# Designing a minibinder against a HutD-family protein

This site, on a HutD-family protein from Sphingomonadaceae, mixes aromatic side chains and glycine-containing loops with charged and polar groups. A binder has to cover the nonpolar surfaces without burying polar atoms that are left with no partner.

The target sequence: MSIVRTIRHRDCAEVPWKNGGGTTRGIAAFPPGATIDDFLWRISMARVAADGPFSRFDGIDRVLTVIEGVLELRSADGVTILDSASPPFGFNGEAAIAGRPRGGAAIDLNVMVRRGSYQAKVVRMGAGDIAVPRGTSFLCALAPQRIADATLALWDCAEIAADVTATAEALHIDMTIDR

The starting binder, a 73-residue minibinder: DEEDRYRFRVRPADLTSPEARAALARLLERSGNPPFDPGAEEQEFYLTVDEYLDFAAKNPGLDAAALYNDYDQ

Co-folded model of the target and the binder:
């Protein structure tokens, strides 16, 4: 069975940030029921509507992928500008970084893994590309598409257990145990 | 100058070095926040992005990880 489960974007609760500058949708986390304080890995999507410093996550490796709009990231080391063509951007959760959406709100997909427990690899896929699961894997649709026997709307995700061909733009998220 | 300011929190017990405590005390004074209170369970203060990033740049070996904020990204 290629598809373990499908996670519909519309079914993910959109939770506003306390400061009102954006929202976060949790997509999946491990172990099941894990919180922001005790996950081993976590996938989420954020809508960033205002400037501000990122929360810090000690002991966490992060990969941030902009899927809509333009997000400026400022750090002590300089400025990185990410858009929907930019490669996934990896950084340590301890880093002091501020985000600034440019020209309107930006949307990004975040993968976070506990350092020493998991490693994450995030790859942009086009139609015809094969996602090969090496660990716990997800394929997230960046355009409506059918993969194996599942139909994914924009930003729906599928957990995959076998090789799956993307039929449009997608992200392959692969989380392997760090041993 | 009307720069946006963002809420940060610290648990003073999480700042394990005198250097980190002194650096935060200077930051709070310069940024117009209440003085650092080492006896508080949690202390709230407000910084601009520039103040925060400058602090991080000048204190790379310090336990700045103790600072928390409300931007849930």
């Amino acid at each position: 069975m290629s598809i373990v489960r499908t996670i519909r974007h519309r079914d993910c609760a959109e939770v506003p940030w306390k400061n009102g500058g954006g929202t976060t949708r949790g997509i999946a986390a491990f172990p099941p029921g894990a919180t922001i304080d005790d996950f081993l890995w976590r996938i989420s999507m954020a809508r960033v509507a205002a400037d501000g410093p990122f929360s810090r996550f000690d002991g966490i490796d992060r990969v941030l992928t902009v899927i809509e709009g333009v997000l400026e990231l400022r750090s002590a080391d300089g400025v990185t500008i990410l858009d929907s063509a930019s490669p996934p951007f990896g950084f340590n959760g301890e880093a002091a970084i501020a985000g600034r959406p440019r020209g309107g709100a930006a949307i990004d997909l975040n993968v976070m893994v506990r350092r020493g427990s998991y490693q994450a690899k995030v790859v942009r896929m086009g139609a015809g590309d094969i996602a090969v699961p090496r660990g716990t894997s997800f394929l997230c649709a960046l355009a409506p598409q059918r993969i194996a026997d599942a139909t994914l709307a924009l930003w729906d995700c599928a957990e995959i257990a076998a090789d799956v061909t993307a039929t449009a733009e997608a992200l392959h998220i692969d989380m392997t145990i760090d041993r | 100058d009307e720069e946006d300011r963002y809420r940060f929190r610290v648990r003073p017990a999480d700042l394990t070095s005198p250097e980190a405590r002194a650096a935060l005390a200077r930051l709070l004074e310069r940024s117009g926040n209440p003085p650092f209170d080492p006896g508080a369970e949690e202390q709230e203060f407000y910084l601009t992005v520039d103040e925060y990033l400058d602090f991080a740049a000048k204190n790379p070996g310090l336990d700045a990880a103790a600072l928390y904020n409300d931007y849930d990204q």

All structures and binding outcomes here are computed predictions, not measurements. Each design is made from the best design so far and compared with it. Replacements are always in the binder.

## The second helix and the C-terminal tail

The first design changes V to L at position 49, in the second helix, and D to N at position 70, in the tail. V49 rests on target A98, and D70 on target K18. The pair is predicted to bind worse. No reliable pose emerges, so the cause is unclear.

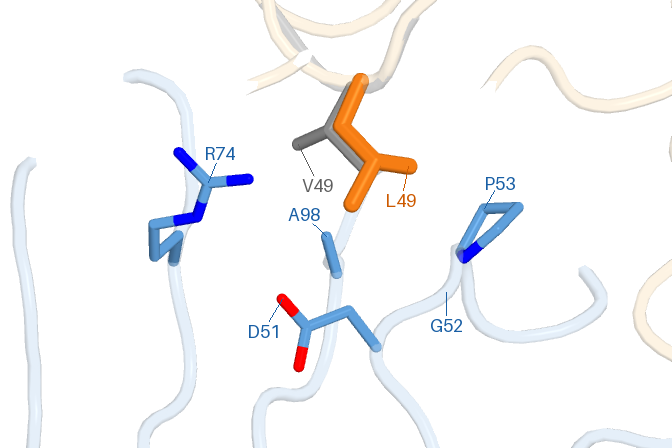
V to L at position 49 near target P53, R74 and A98, with the old side chain gray, the new one orange and target residues blue. Throughout, dashed lines are the polar contacts of just the one model drawn; some don't hold up in repeat predictions, and the text doesn't count them.

The next changes L to A at position 53, A to L at 56, Y to P at 71 and D to I at 72. L53 lies against target R74, S75 and A96, which A56 only grazes. Y71 contacts target W17 and the loop from A50 to S55, and D72 also meets W17. The predicted loss is large, and the pose uncertain. Proline lacks both an aromatic ring and a backbone NH, which may contribute.

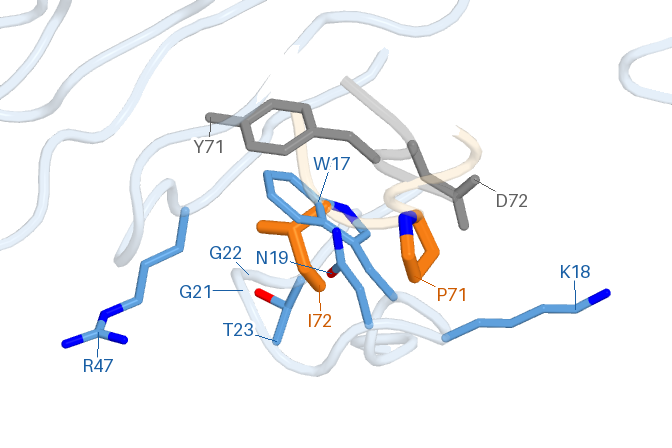
Y to P at position 71 and D to I at 72, laid onto the earlier pose near target W17, K18 and N19.

Another design changes only Y to V at position 52, where the helix presses a ring against target P53 and A96. It comes out far behind in the prediction, with no dependable pose. Valine is probably too short to cover that surface, and it also suits helices less well.

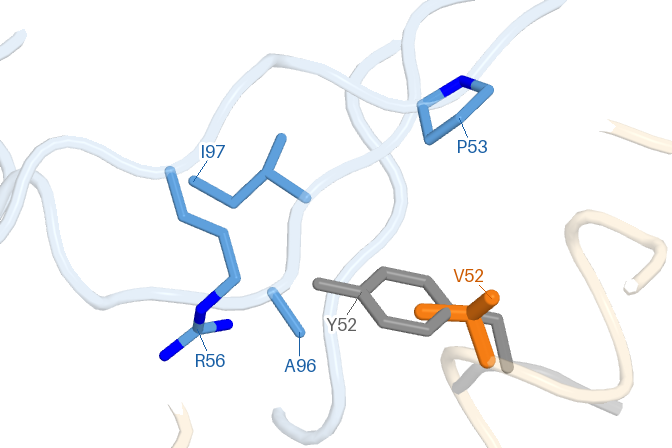
Y to V at position 52, beside target P53, R56 and A96.

Y to F at position 71 removes the hydroxyl from a residue that hydrogen-bonds to the backbone of target A50. Predicted binding is essentially unchanged, and tyrosine stays. Phenylalanine loses that bond but keeps the ring packing and the backbone bonds to target S55, which appear to matter more.

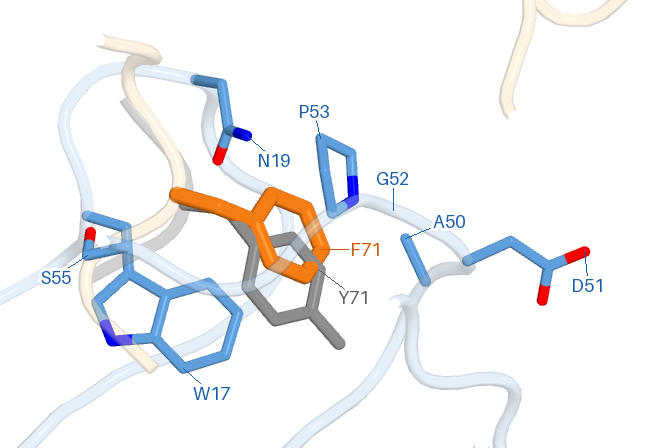
Y to F at position 71, among target W17, A50, P53 and S55.

D to Y at position 70 and D to N at 72 replace the acids touching target K18 and W17, respectively. This design is expected to be a weaker binder. It cannot be placed with confidence, leaving no contacts to explain the loss.

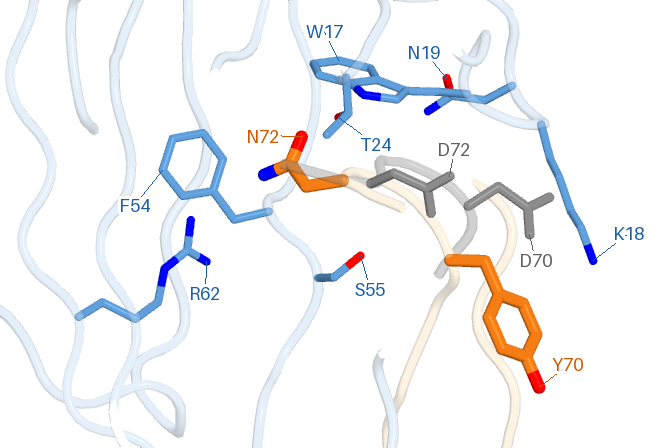
D to Y at position 70 and D to N at 72, near target W17, K18 and N19.

## The first strand and the tail

Y to F at position 6 comes with D to Y at 72. Y6, in the first strand, covers target D51 to P53 and hydrogen-bonds to the D51 backbone, while D72 touches target W17. The result is a predicted gain, and both replacements carry forward. F6 keeps contact with G52 and P53. Y72 reaches target W17, I36 and F57, and its backbone bonds to W17 and S55. The added nonpolar contact may help, though neither replacement is tested alone.

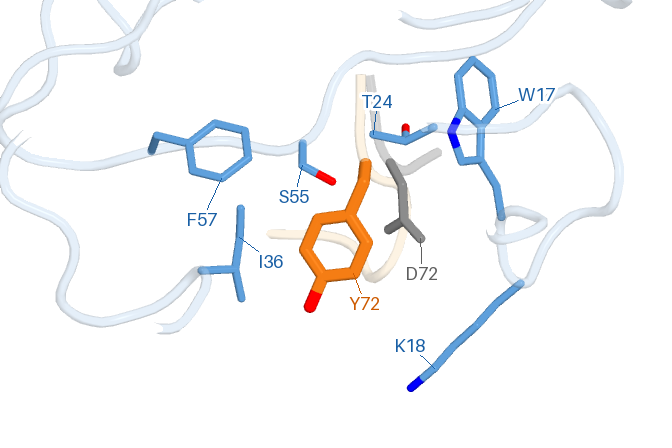
D to Y at position 72, with target W17, I36, S55 and F57.

F to E at position 8 and D to L at 70 alter residues resting on target P53 and K18, respectively. The design is predicted to bind much worse and has no reliable pose. Trading a ring on proline for a charge is one plausible cost.

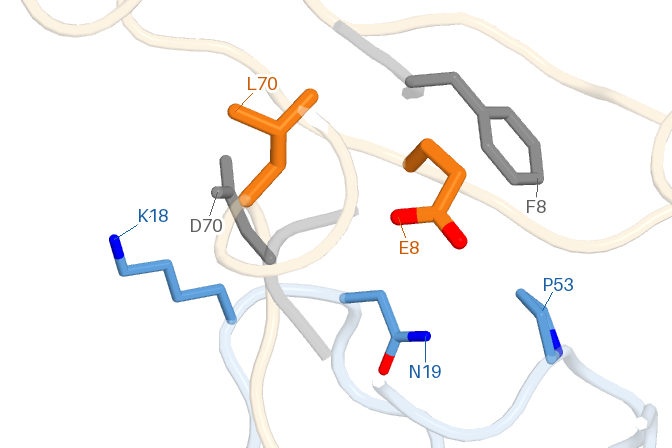
F to E at position 8 and D to L at 70, near target K18, N19 and P53.

F to D at position 6 replaces the ring over target G52 and P53. It comes out behind in the prediction. Aspartate touches only P53, probably covering the loop less well while bringing negative charge toward target D51.

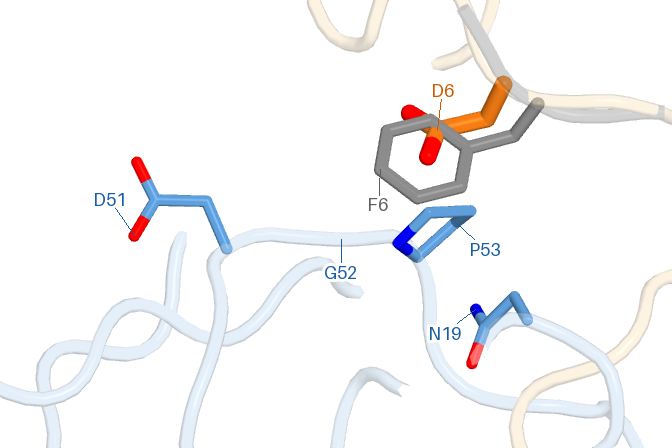
F to D at position 6, beside target D51, G52 and P53.

## Charged positions and the end of the tail

D to R at position 50 removes a salt bridge with target R74, and D to E at 70 lengthens the residue against target K18. The prediction stays about level, so neither is kept. R50 finds no lasting partner, and E70 only brushes target S55. The salt bridge seems dispensable in this setting.

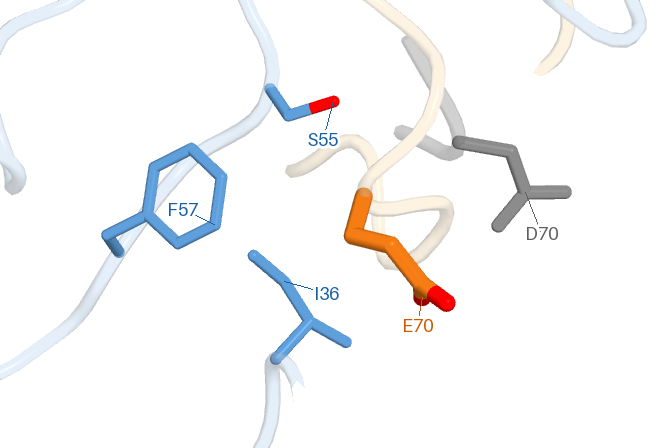
D to E at position 70 near target I36, S55 and F57, with the old binder laid onto the new pose.

The next design changes A to R at position 65, Y to M at 71, Y to I at 72 and Q to E at 73. A65 skims target R56 and D58. Y71 touches target N19 and P53, and Y72 meets W17, I36 and F57. Q73 lies on target W17 and F54 and bonds to D108.

This combination is predicted to bind better and becomes the best design so far. M71 packs against target W17 and G52 to F54, I72 touches I36, and R65 makes little contact. E73 forms a salt bridge with target R42 and a hydrogen bond with S44. That charge pairing is a plausible contributor, but its share cannot be separated.

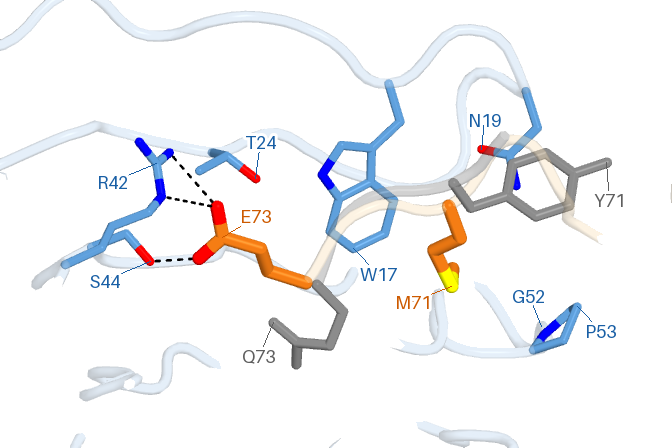
Q to E at position 73 and Y to M at 71, with target W17, R42, S44 and P53.

## The aromatic site beside target W17

I to Y at position 72 replaces a side chain that touches target I36. The design comes out ahead in the prediction, and the tyrosine is kept. Its ring now sits among target W17, V48, D51 to F54 and G99. It hydrogen-bonds to the backbones of A50, G52 and G99, while its own backbone pairs with S55.

The tail has shifted, so Y72 occupies roughly the place Y71 held at the start. Filling this site while satisfying its polar backbone atoms probably explains the gain. The same residue lay elsewhere earlier, which suggests that its neighbors influence where it lands.

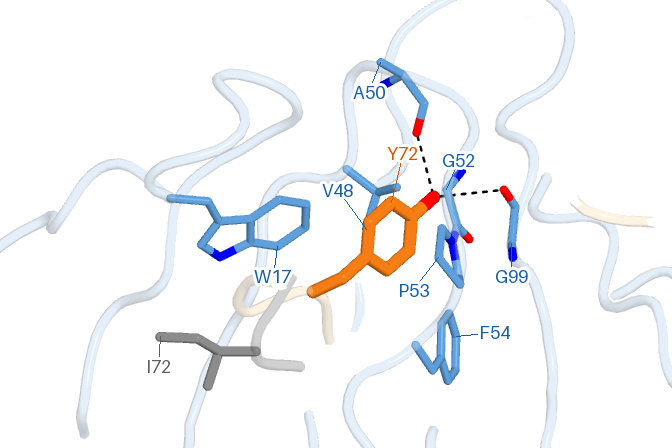
I to Y at position 72, among target W17, V48, A50, F54 and G99.

A to R at position 64 is combined with Y to I at 72. A64 contacts target R56 and D58, and Y72 fills the aromatic site. A large predicted loss follows. R64 adds contact with target F57, but I72 touches only W17. The lost ring is the likely cause, since isoleucine also trails tyrosine in the preceding comparison.

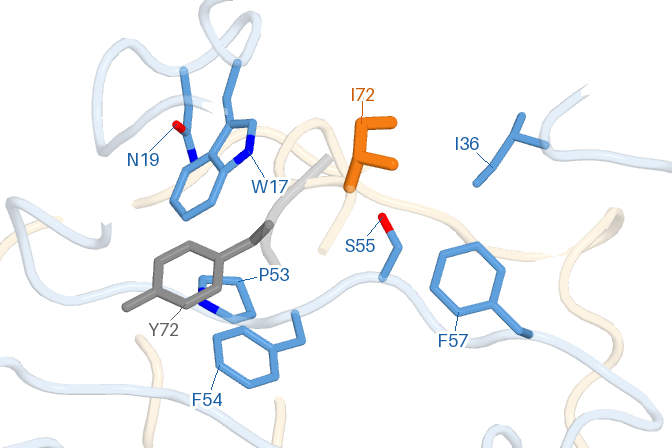
Y to I at position 72, near target W17, P53 and F54.

D to Q at position 50 and Y to D at 72 replace the partner of target R74 and the ring beside target W17. This design is expected to be a much weaker binder. The pose shifts, Q50 has no steady contact, and D72 keeps only a backbone bond to target S55. Position 72 is the likelier cause, given that the salt bridge was lost earlier with little effect.

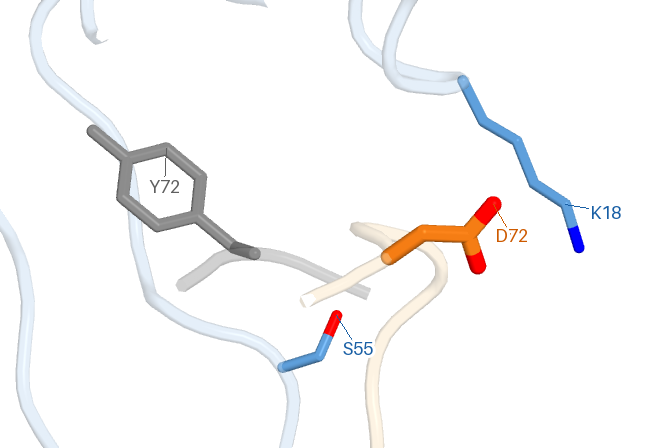
Y to D at position 72 near target K18 and S55, with the old binder laid onto the new pose.

## The loop before the tail and the terminal residue

Another design changes L to F at position 62, A to G at 64, R to K at 65 and E to G at 73. L62 and A64 lie against target R56, and R65 skims D37 and D58. E73 pairs with target R42 and hydrogen-bonds to T24, S44 and N110. It falls far behind in the prediction. F62 and G64 hardly reach R56, K65 rests on D58, and G73 retains just a backbone bond to N110. Losses in both the loop and the terminus may contribute.

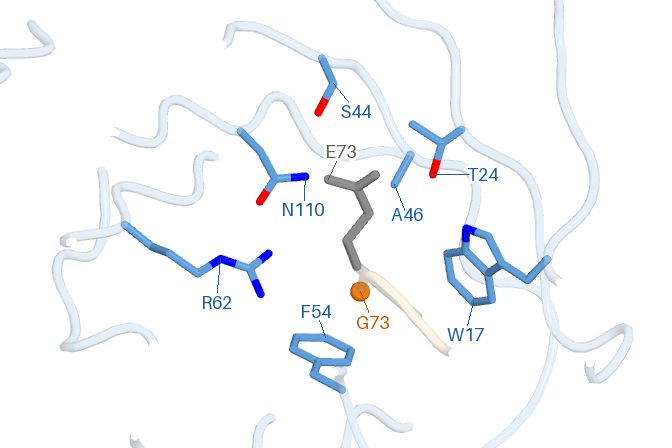
E to G at position 73, near target T24, S44 and N110.

D to M at position 63 removes an acid close to target D58, while E to D at 73 shortens the partner of target R42. Binding is predicted to be much worse. M63 packs on D58 and bonds to target R56 through its backbone, but D73 loses the salt bridge and side-chain hydrogen bonds. Aspartate probably cannot reach them, although this replacement is not isolated.

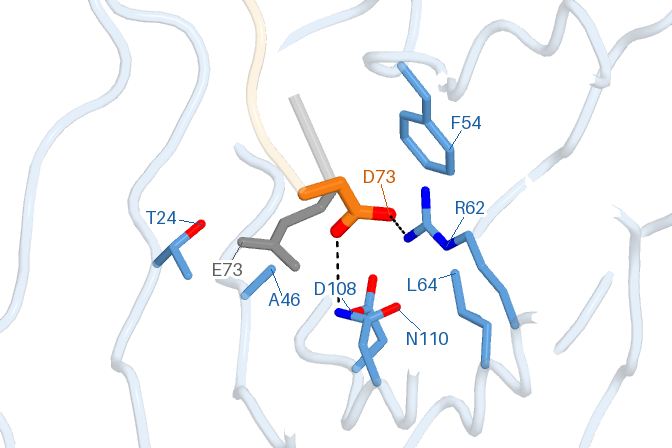
E to D at position 73, near target T24, R62 and N110.

## The rings on the target's P53 loop

Y to D at position 72, now alone, replaces the ring between target W17 and the P53 loop. The predicted loss is large. D72 holds only W17 and S55, suggesting that a small charged group cannot fill this site.

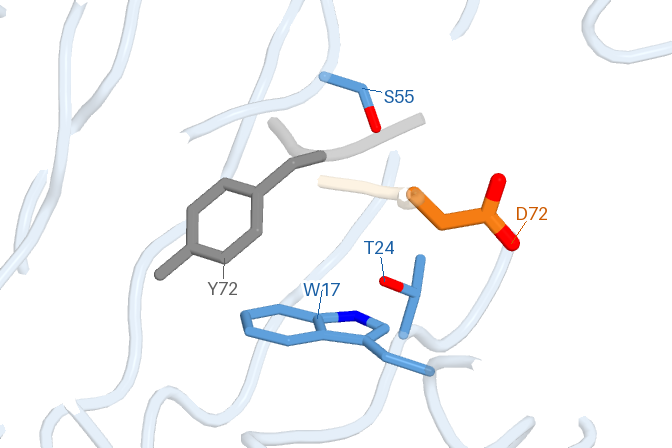
Y to D at position 72 near target W17, T24 and S55, with the old binder laid onto the new pose.

F to M at position 6 puts a flexible chain in place of the ring covering target D51 to P53. It is predicted to bind far worse, and no trustworthy pose results. Since aspartate also loses here, a flat ring may matter more than hydrophobicity alone.

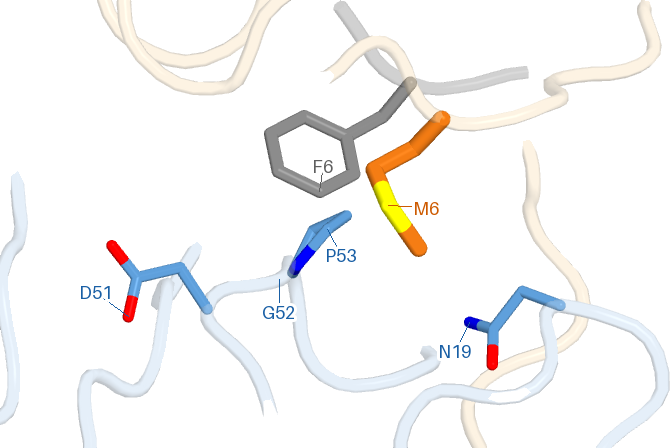
F to M at position 6, beside target D51, G52 and P53.

## What this target wants

The best design overall carries F6, R65, M71, Y72 and E73. It has a confidently modelled interface and is predicted to bind far better than the starting binder.

Its sequence: DEEDRFRFRVRPADLTSPEARAALARLLERSGNPPFDPGAEEQEFYLTVDEYLDFAAKNPGLDARALYNDMYE

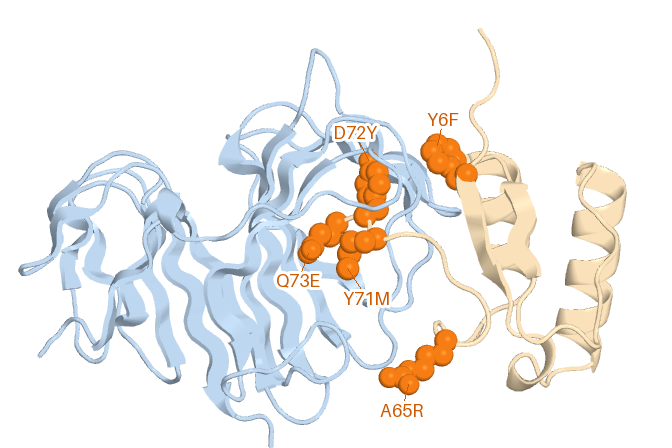
The whole final complex, with the target pale blue, the binder pale orange and side chains that differ from the start as orange spheres.

The predictions favor an aromatic ring between target W17 and the P53 loop, best supplied here by binder Y72, with the tail's backbone paired to target S55. They also favor rings against target P53 at binder positions 6 and 52, and probably 8. Glutamate at 73 appears to have the charge and reach for target R42, T24, S44 and N110, though it is only tested alongside other replacements.

Binder V49 and L53 supply nonpolar contact around target A96 to A98, and L62 and A64 sit against target R56, but their individual value is unresolved. The salt bridge at binder position 50 looks optional. The predictions argue against aspartate or isoleucine at 72, aspartate or methionine at 6, valine at 52 and, less certainly, a shorter side chain at 73.